Fitting a Nanobody to a Helical Surface of a DUF6291 Protein

A binding site built from helices poses a mixed chemical problem. Here the middle of the surface is greasy and aromatic, so it calls for side chains that shed water easily, while acids and bases around it call for partners of opposite charge. A good binder has to satisfy both demands at once. The target is a DUF6291 domain-containing protein from Dysosmobacter, and the binder is a nanobody, a single antibody domain that makes contact mainly through three loops, CDR1, CDR2 and CDR3. Structures and outcomes alike are computed, not measured: each effect reported here rests on how a structure prediction model scores the interface.

Target sequence: MENLKKSFVVYLDAYPHVLTLTPEERGQLFTCLFWYAGNAAGREHPMDVTAAGAQCRELSPRALMCFYFMADAIARDTEKWGEKRKSYQRSAAKRLERRQAFQGPGVDVYPTKAEEKALLGD

Starting nanobody sequence: QVQLQESGGGLVQAGGSLRLSCAASGQIRSIIIMGWFRQAPGKEREFVALIFLKRGTQYYADSVQGRFTISRDNAETTVYLQMNSLKPEDTAVYYCAALPLSRRGGGHIELYWGQGTQVTVSS

Structure prediction before any mutation:
């Protein structure tokens, strides 16, 4: 299963910190954030923020502090997204299970399109 | 606006321990992250550890993970770096840093730095 989360949020409270950076530093920071968010989402063993920062070796001290500030938020949002997905999957599984219990032997019970989407964590 | 004062550096033998302190004063309400960087002679300043003052979340460089611990006091004005199992390659000037949360449009807020404290680890 590849990365399932398609986006990450950049919060406005990061803007004053980004302003302290040169254009080159902003580009390096932006690239590191995209790379981290893509490696964090939907993975069984997501890369932690410390390991990600260590791989962004070109970041100046200012850019690296900004990276940790912003990547910490990405990590929290990714965790919340994953918990909501698991909860949704559990709810869909229970609805399907109740329908299956009602049908009796010899009847095929398939998930609906909505149930299938929820069970996959889409 | 924010002054940072490090203390606790010194000379220690390999395998030993030191505890660094960094006290923040001035307009400290805006500080959201405090941390430590270090610079060995002839090298660039490198990240060591940081802590989010309110939430307490900590991040460490790979080279110090498991050996160093960053913490804060209850007033969130002082951070500590407990350095255990010290190695000669930990020899450096250690700098405290603080990242403020600037108001929108407040443009010229820089990362605050202390003056540094020398840590020397002899073999």
């Amino acid at each position: 299963m590849e990365n399932l989360k398609k986006s990450f949020v950049v919060y406005l409270d990061a803007y004053p910190h980004v302003l302290t950076l040169t254009p080159e530093e902003r580009g390096q920071l932006f690239t590191c954030l995209f790379w981290y968010a893509g490696n964090a989402a939907g993975r069984e063993h997501p890369m932690d923020v410390t390991a990600a920062g260590a791989q962004c070796r070109e970041l100046s001290p200012r850019a690296l502090m900004c990276f940790y500030f912003m990547a910490d938020a990405i990590a929290r949002d990714t965790e919340k997204w994953g918990e909501k997905r698991k909860s949704y999957q559990r709810s869909a599984a229970k609805r399907l299970e109740r329908r299956q219990a009602f049908q009796g032997p010899g009847v095929d019970v398939y998930p609906t399109k909505a149930e299938e989407k929820a069970l996959l964590g889409d | 606006q924010v002054q940072l004062q490090e203390s606790g550096g010194g000379l220690v033998q390999a395998g030993g321990s030191l505890r660094l302190s960094c006290a923040a004063s001035g307009q400290i309400r805006s500080i959201i992250i405090m941390g430590w960087f270090r610079q060995a002679p002839g090298k660039e300043r490198e990240f060591v550890a940081l802590i989010f003052l309110k939430r307490g979340t900590q991040y460490y460089a790979d080279s110090v993970q498991g050996r160093f611990t960053i913490s804060r006091d209850n007033a969130e004005t002082t951070v500590y770096l407990q350095m255990n199992s010290l190695k000669p390659e930990d020899t450096a000037v250690y700098y405290c840093a603080a990242l403020p949360l600037s108001r929108r449009g407040g443009g010229h807020i820089e990362l605050y730095w202390g003056q540094g404290t020398q840590v020397t680890v002899s073999s």

Residues are numbered sequentially along each chain, not by an antibody scheme. In the starting model, the nanobody's I32 and I33 (CDR1), F52 (CDR2) and L99 (CDR3) gather around the target's F69, with I33 and L99 also reaching M65. F47 and L50 lie against the target's Y68. At the charged edge, R55 forms a salt bridge with the target's D72, and Y59 hydrogen-bonds to the same acid. L111 covers the target's R62 and M65. Each round below tests one or two substitutions on the current lead.

Round 1 combines Y to F at position 59 in CDR2 with I to F at position 109 in CDR3. Y59 lies against the target's V49, Y68 and D72 and hydrogen-bonds to D72; I109 only grazes T20. The pair is predicted to destabilize the complex strongly, and the lead is unchanged. The model cannot place the variant confidently. Losing the hydroxyl that serves D72 may contribute, but the two substitutions are not separated.

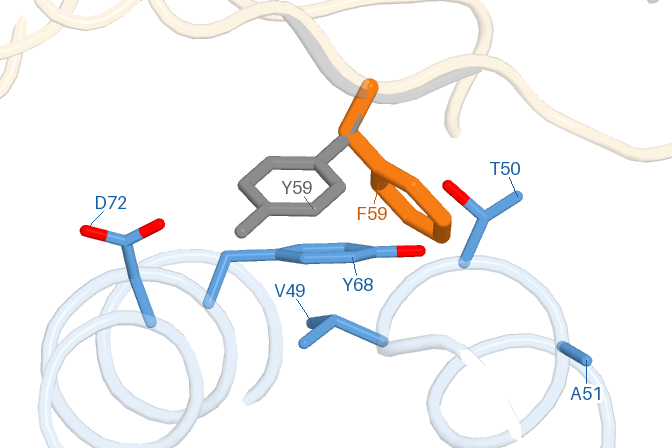
Y59F laid onto the earlier design's pose, near the target's V49, T50, A51, Y68 and D72 (old side chain gray, new one orange, target residues blue). Here and below, any dashes link polar atoms that lie close in one sampled model; the description keeps to bonds found in a majority of the models.

Round 2 replaces L with M at position 99 in CDR3, where L99 touches the target's H17, M65 and F69. This is computed to be favorable, by a plain margin, and M99 enters the current lead. It keeps all three contacts and adds C66, while neighboring H108 now meets L19 and I109 meets P16. A longer, flexible, still nonpolar side chain probably suits this greasy patch.

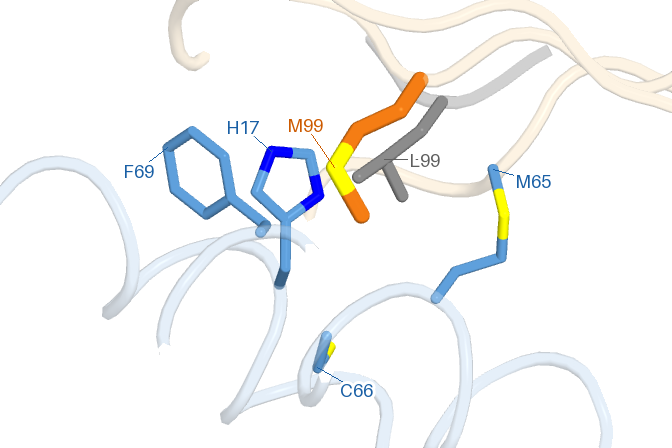
L99M beside the target's H17, M65, C66 and F69.

Round 3 makes two neighboring CDR3 substitutions, H to Q at position 108 and I to M at position 109. H108 rests on the target's L19 and T20; I109 lies against P16 and H17 and pairs with P16 backbone to backbone. Together they are predicted to stabilize the complex, again plainly, and both are carried forward. Q108 keeps its contacts. M109 keeps its hold on P16, and its backbone now hydrogen-bonds to H17. Such small changes do not really explain the gain, nor show which substitution matters.

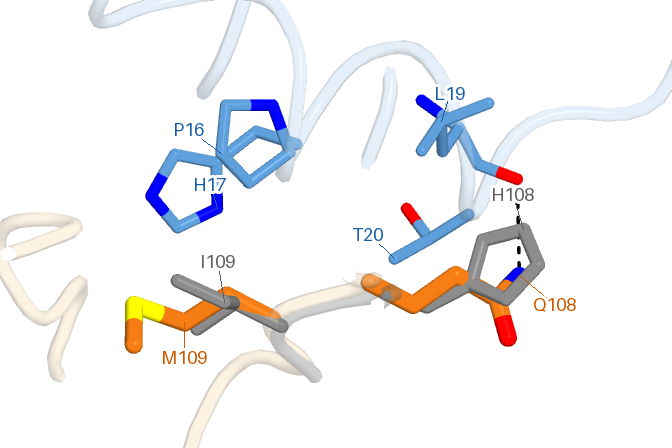
H108Q and I109M near the target's P16, H17, L19 and T20.

Round 4 trades R for S at position 29 in CDR1, a residue with no steady contact to the target. The effect is computed to be neutral, and the lead stays as it is. S29 has no steady contact either, so removing the positive charge here appears to cost little.

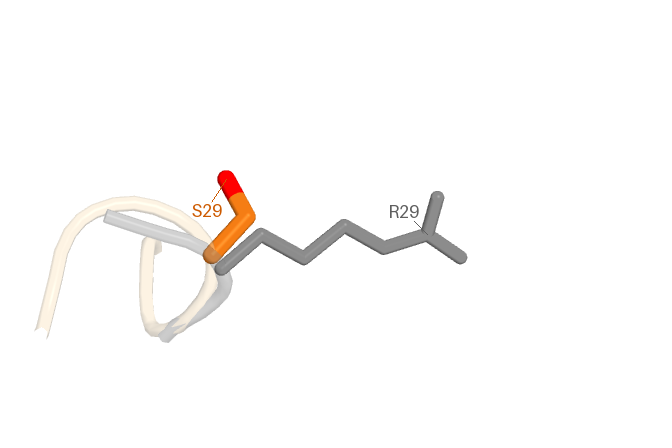
R29S, with no target residue close enough to be drawn.

Round 5 puts Y in place of G at position 106, within a run of glycines in CDR3. G106 comes only lightly near the target's Y15 and L19. The substitution is predicted to destabilize the complex by a large margin and is dropped. Y106 has the same slight contacts, so they do not explain the loss; perhaps the loop has no room for a bulky ring.

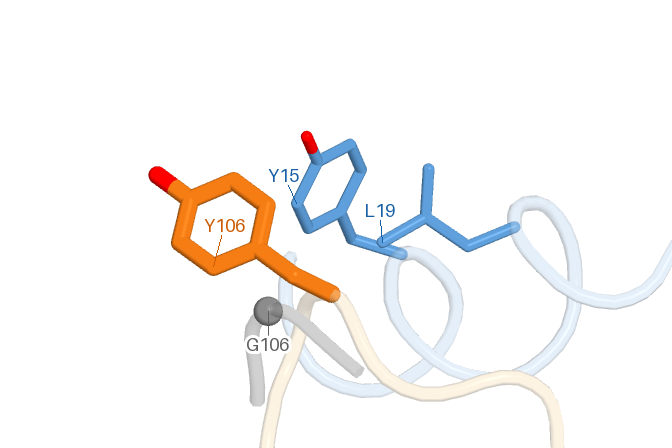
G106Y near the target's Y15 and L19, with the old binder laid onto the new pose.

Round 6 changes F to L at position 52 in CDR2, where F52 sits against the target's F69 and D72. It is computed to be favorable, a plain improvement, and L52 joins the current lead. L52 still meets both residues. Around it, I32 and I33 now reach H17 and L50 reaches M65, though R55 loses R76, M99 loses F69 and P100 loses H17. A smaller nonpolar side chain may let the neighboring loops settle closer.

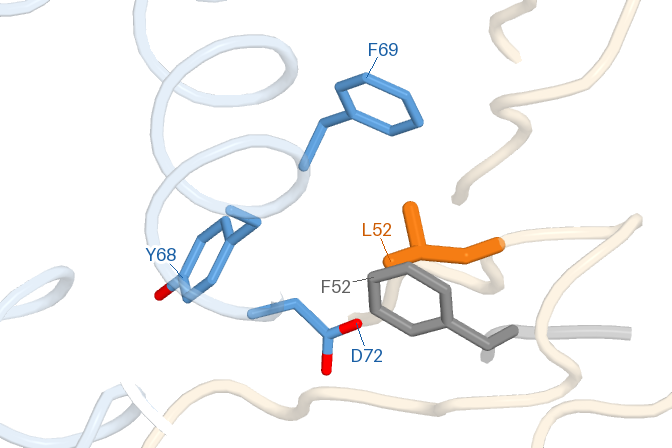
F52L beside the target's Y68, F69 and D72.

Round 7 tests Y for R at position 103 in CDR3, where R103 makes only slight contact with the target's L19. The model predicts essentially no change, so R103 remains. Y103 meets L19 just as lightly, which fits a position that contributes little.

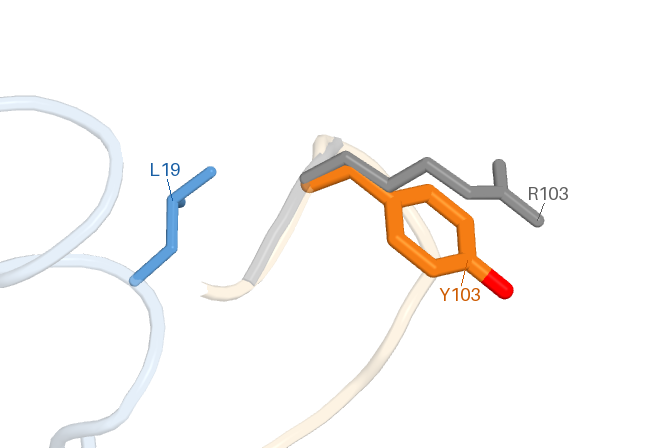
R103Y near the target's L19.

Round 8 returns to position 103, now with K for R, keeping the positive charge. Against the same lead and the same faint contact with L19, this too is computed to be neutral and is not adopted. Between them, the two rounds suggest that neither charge nor an aromatic ring matters much here.

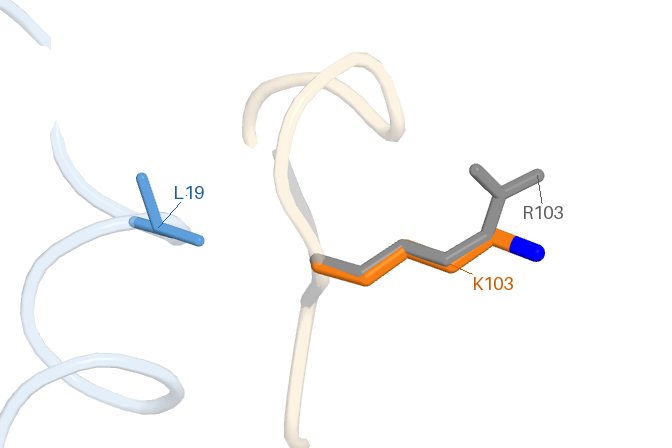
R103K near the target's L19.

Round 9 pairs P to Q at position 100 with S to Y at position 102, both in CDR3. P100 brushes the target's P16, H17 and T20. S102 lies against L19 and T20 and pairs with P16 backbone to backbone. The double substitution is predicted to destabilize the complex, and the lead stands. Neither new residue keeps a steady contact, and R55 loses a salt bridge with the target's D13. M109 gains contacts with P16 and H17, evidently not enough to compensate. The larger Y102 may crowd the loop, but the pair cannot be untangled.

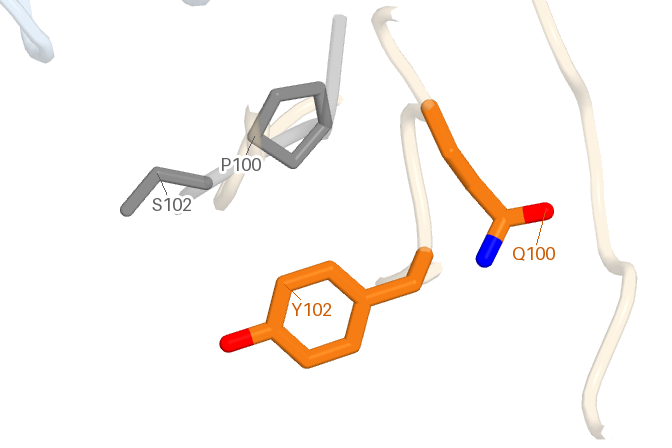
P100Q and S102Y, with the old binder laid onto the new pose and no target residue close enough to be drawn.

Round 10 joins I to N at position 32 in CDR1 with P to E at position 100. I32 lies against the target's H17 and F69, while P100 has its light contacts with P16, H17 and T20. The combination is computed to be strongly unfavorable and is set aside. N32 gains a hydrogen bond to H17 but leaves F69, E100 touches nothing steadily, and M109 loses its contacts with T20. A polar side chain is probably a poor match for F69, though E100 may share the blame.

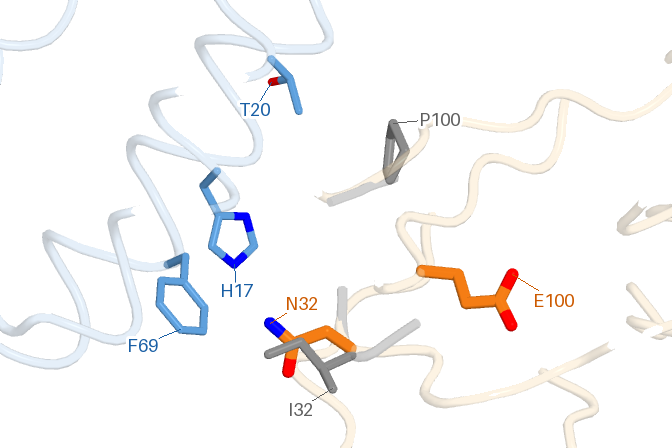
I32N and P100E near the target's H17, T20 and F69.

Round 11 combines G to R at position 35 in CDR1 with Y to S at position 59. G35 only just reaches the target's M65; Y59 still covers V49, Y68 and D72 and hydrogen-bonds to D72. The pair is predicted to destabilize the complex severely, leaving the lead intact. No confident placement results. S59 is too small to replace the aromatic ring, and R35 brings bulk and charge, so either could be responsible.

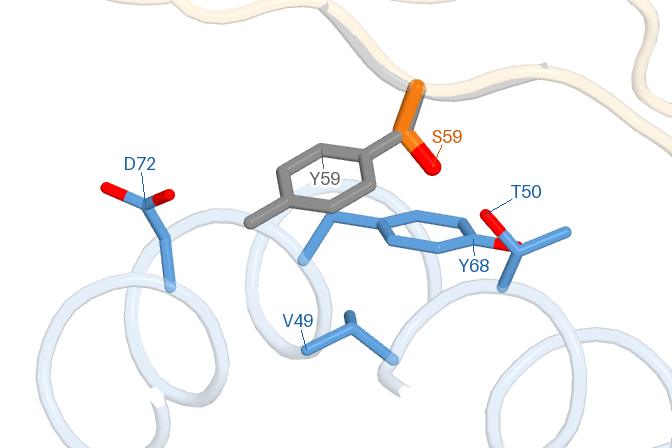
Y59S laid onto the earlier design's pose, near the target's V49, T50, Y68 and D72.

Round 12 tries V for I at position 32 together with V for G at position 107 in CDR3. I32 covers the target's H17 and F69, and G107 skims L19 and T20. The outcome is computed to be about even, and neither substitution is kept. V32 meets the same two residues more lightly, and M99 loses C66. V32 is smaller but still nonpolar, which may be why little is lost.

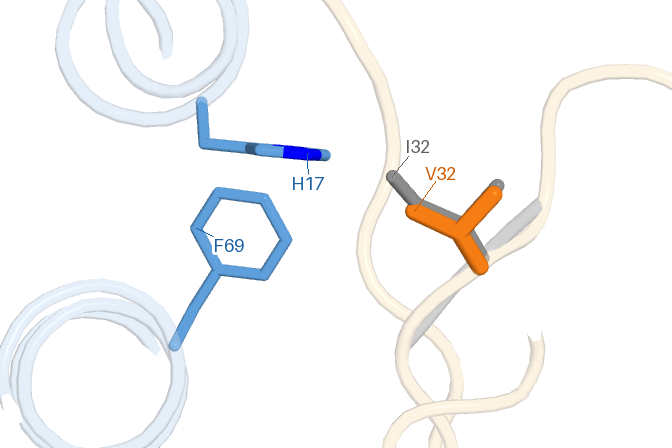
I32V near the target's H17 and F69.

Round 13 introduces Y at two places, for T at position 57 in CDR2 and for A at position 97 in CDR3. T57 touches the target's D72 and hydrogen-bonds to it; A97 scarcely meets M65. Together they are computed to be highly unfavorable, and the lead does not move. The model loses confidence in the arrangement. Two bulky rings replacing small side chains could well cause clashes, but which one does the damage is unknown.

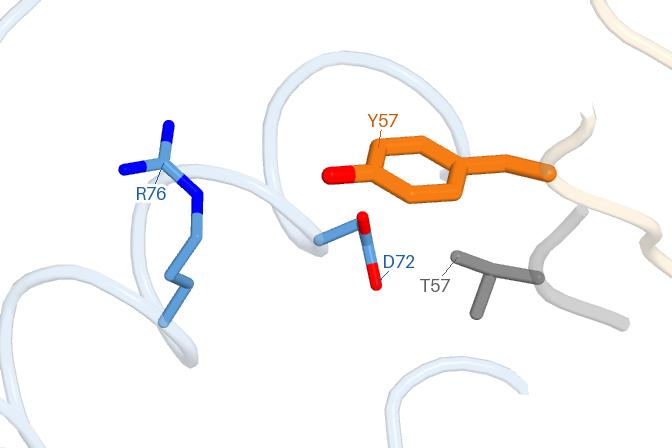
T57Y near the target's D72 and R76.

Round 14 places T at two leucine positions, 52 in CDR2 and 111 in CDR3. L52 lies against the target's F69 and D72, and L111 against P61, R62 and M65. The pair is predicted to destabilize the complex by a wide margin, and both leucines stay. Again there is no trustworthy placement. Threonine is smaller and more polar, so greasy contact is probably lost, at one position or both.

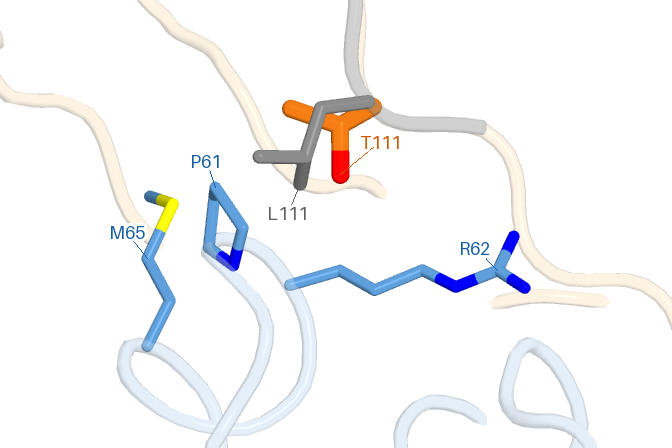
L111T laid onto the earlier design's pose, near the target's P61, R62 and M65.

Round 15 is a single substitution, I to R at position 33 in CDR1. I33 sits against the target's H17, M65 and F69. R33 is computed to be strongly unfavorable, so I33 remains, and the model offers no reliable placement. The likely reason is a positive charge set among largely nonpolar neighbors.

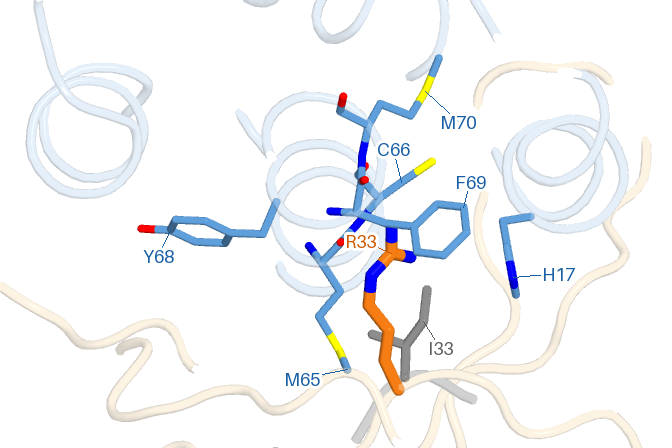
I33R laid onto the earlier design's pose, near the target's H17, M65, C66, Y68, F69 and M70.

Round 16 swaps E for L at position 110 in CDR3, where E110 forms a salt bridge with the target's R62. The change is predicted to destabilize the complex greatly, and E110 is retained. L110 merely grazes T20, I33 loses H17, and R55 loses its salt bridge with D13. Leucine cannot answer the charge of R62, which probably accounts for much of the loss.

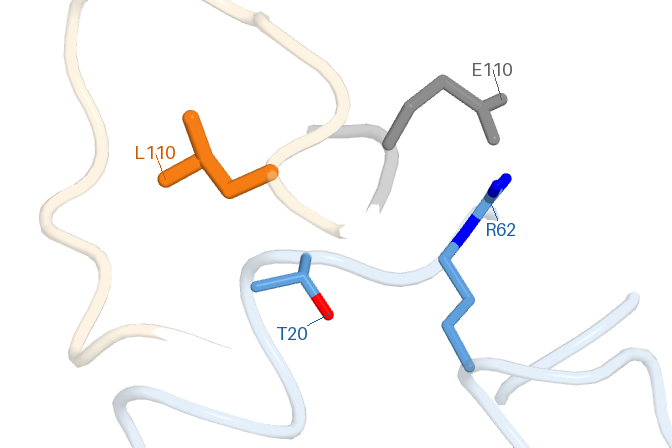
E110L near the target's T20 and R62.

Round 17 revisits position 57, with R for T. T57 touches the target's D72 and hydrogen-bonds to it. The result is computed to be level with the current lead, and T57 stays. R57 forms a salt bridge with D72, but R55 gives up D13 and F69 while gaining R76. The new charge pair may simply be offset by what R55 loses.

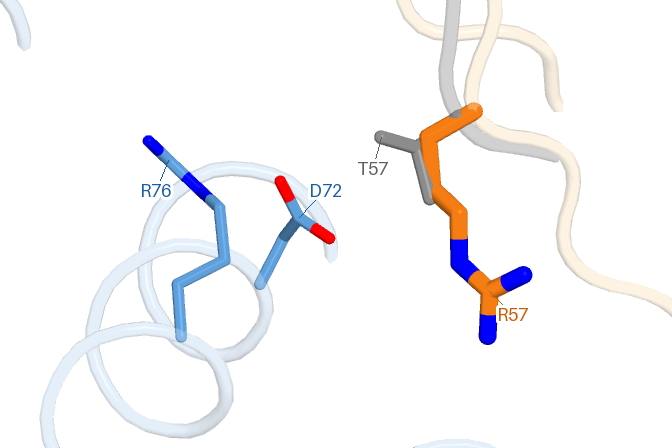
T57R near the target's D72 and R76.

The best design overall therefore carries four substitutions relative to the start: F52L, L99M, H108Q and I109M. It is predicted to be far better than the starting nanobody, with a confidently modelled interface.

Final nanobody sequence: QVQLQESGGGLVQAGGSLRLSCAASGQIRSIIIMGWFRQAPGKEREFVALILLKRGTQYYADSVQGRFTISRDNAETTVYLQMNSLKPEDTAVYYCAAMPLSRRGGGQMELYWGQGTQVTVSS

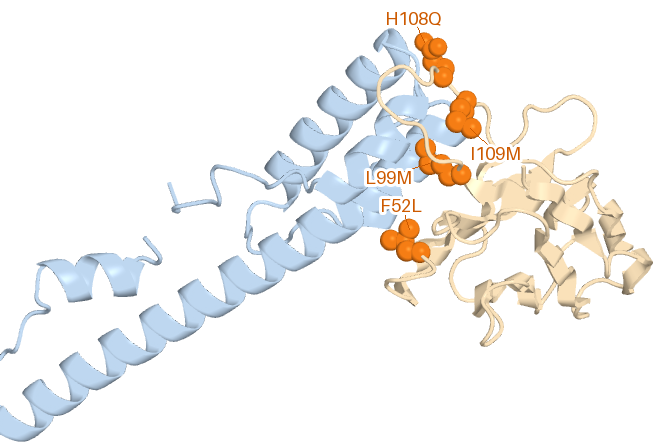
The whole final complex, with the target pale blue, the binder pale orange, and the side chains that differ from the start shown as orange spheres.

What the predictions favor is a nonpolar center with charges matched at its edge. Facing the target's H17, M65 and F69, position 33 wants a nonpolar side chain and does not accept arginine. Position 32 seems to tolerate isoleucine or valine; asparagine fares badly there, though only alongside P100E. Leucine improves on phenylalanine at position 52, and methionine on leucine at position 99. Leucine at 111 also looks worth keeping, but threonine was tested there only together with L52T.

At the edge, E110 should stay acidic to meet the target's R62. R55 bridges the target's D13 and D72 in the final model, though it is never substituted. Position 57 accepts threonine or arginine near D72, while tyrosine fails in company with A97Y. Y59 appears valuable for both its ring and its hydroxyl, but both of its replacements came with a second substitution.

In CDR3, Q108 and M109 help as a pair, G106 should not become tyrosine, and changes at P100 and S102 are risky, with individual blame unsettled. Positions 29 and 103 matter little in the substitutions tried. Above all, the predictions advise against putting charge into the greasy center, removing it from the salt bridge with R62, or forcing bulk into the glycine-rich loop.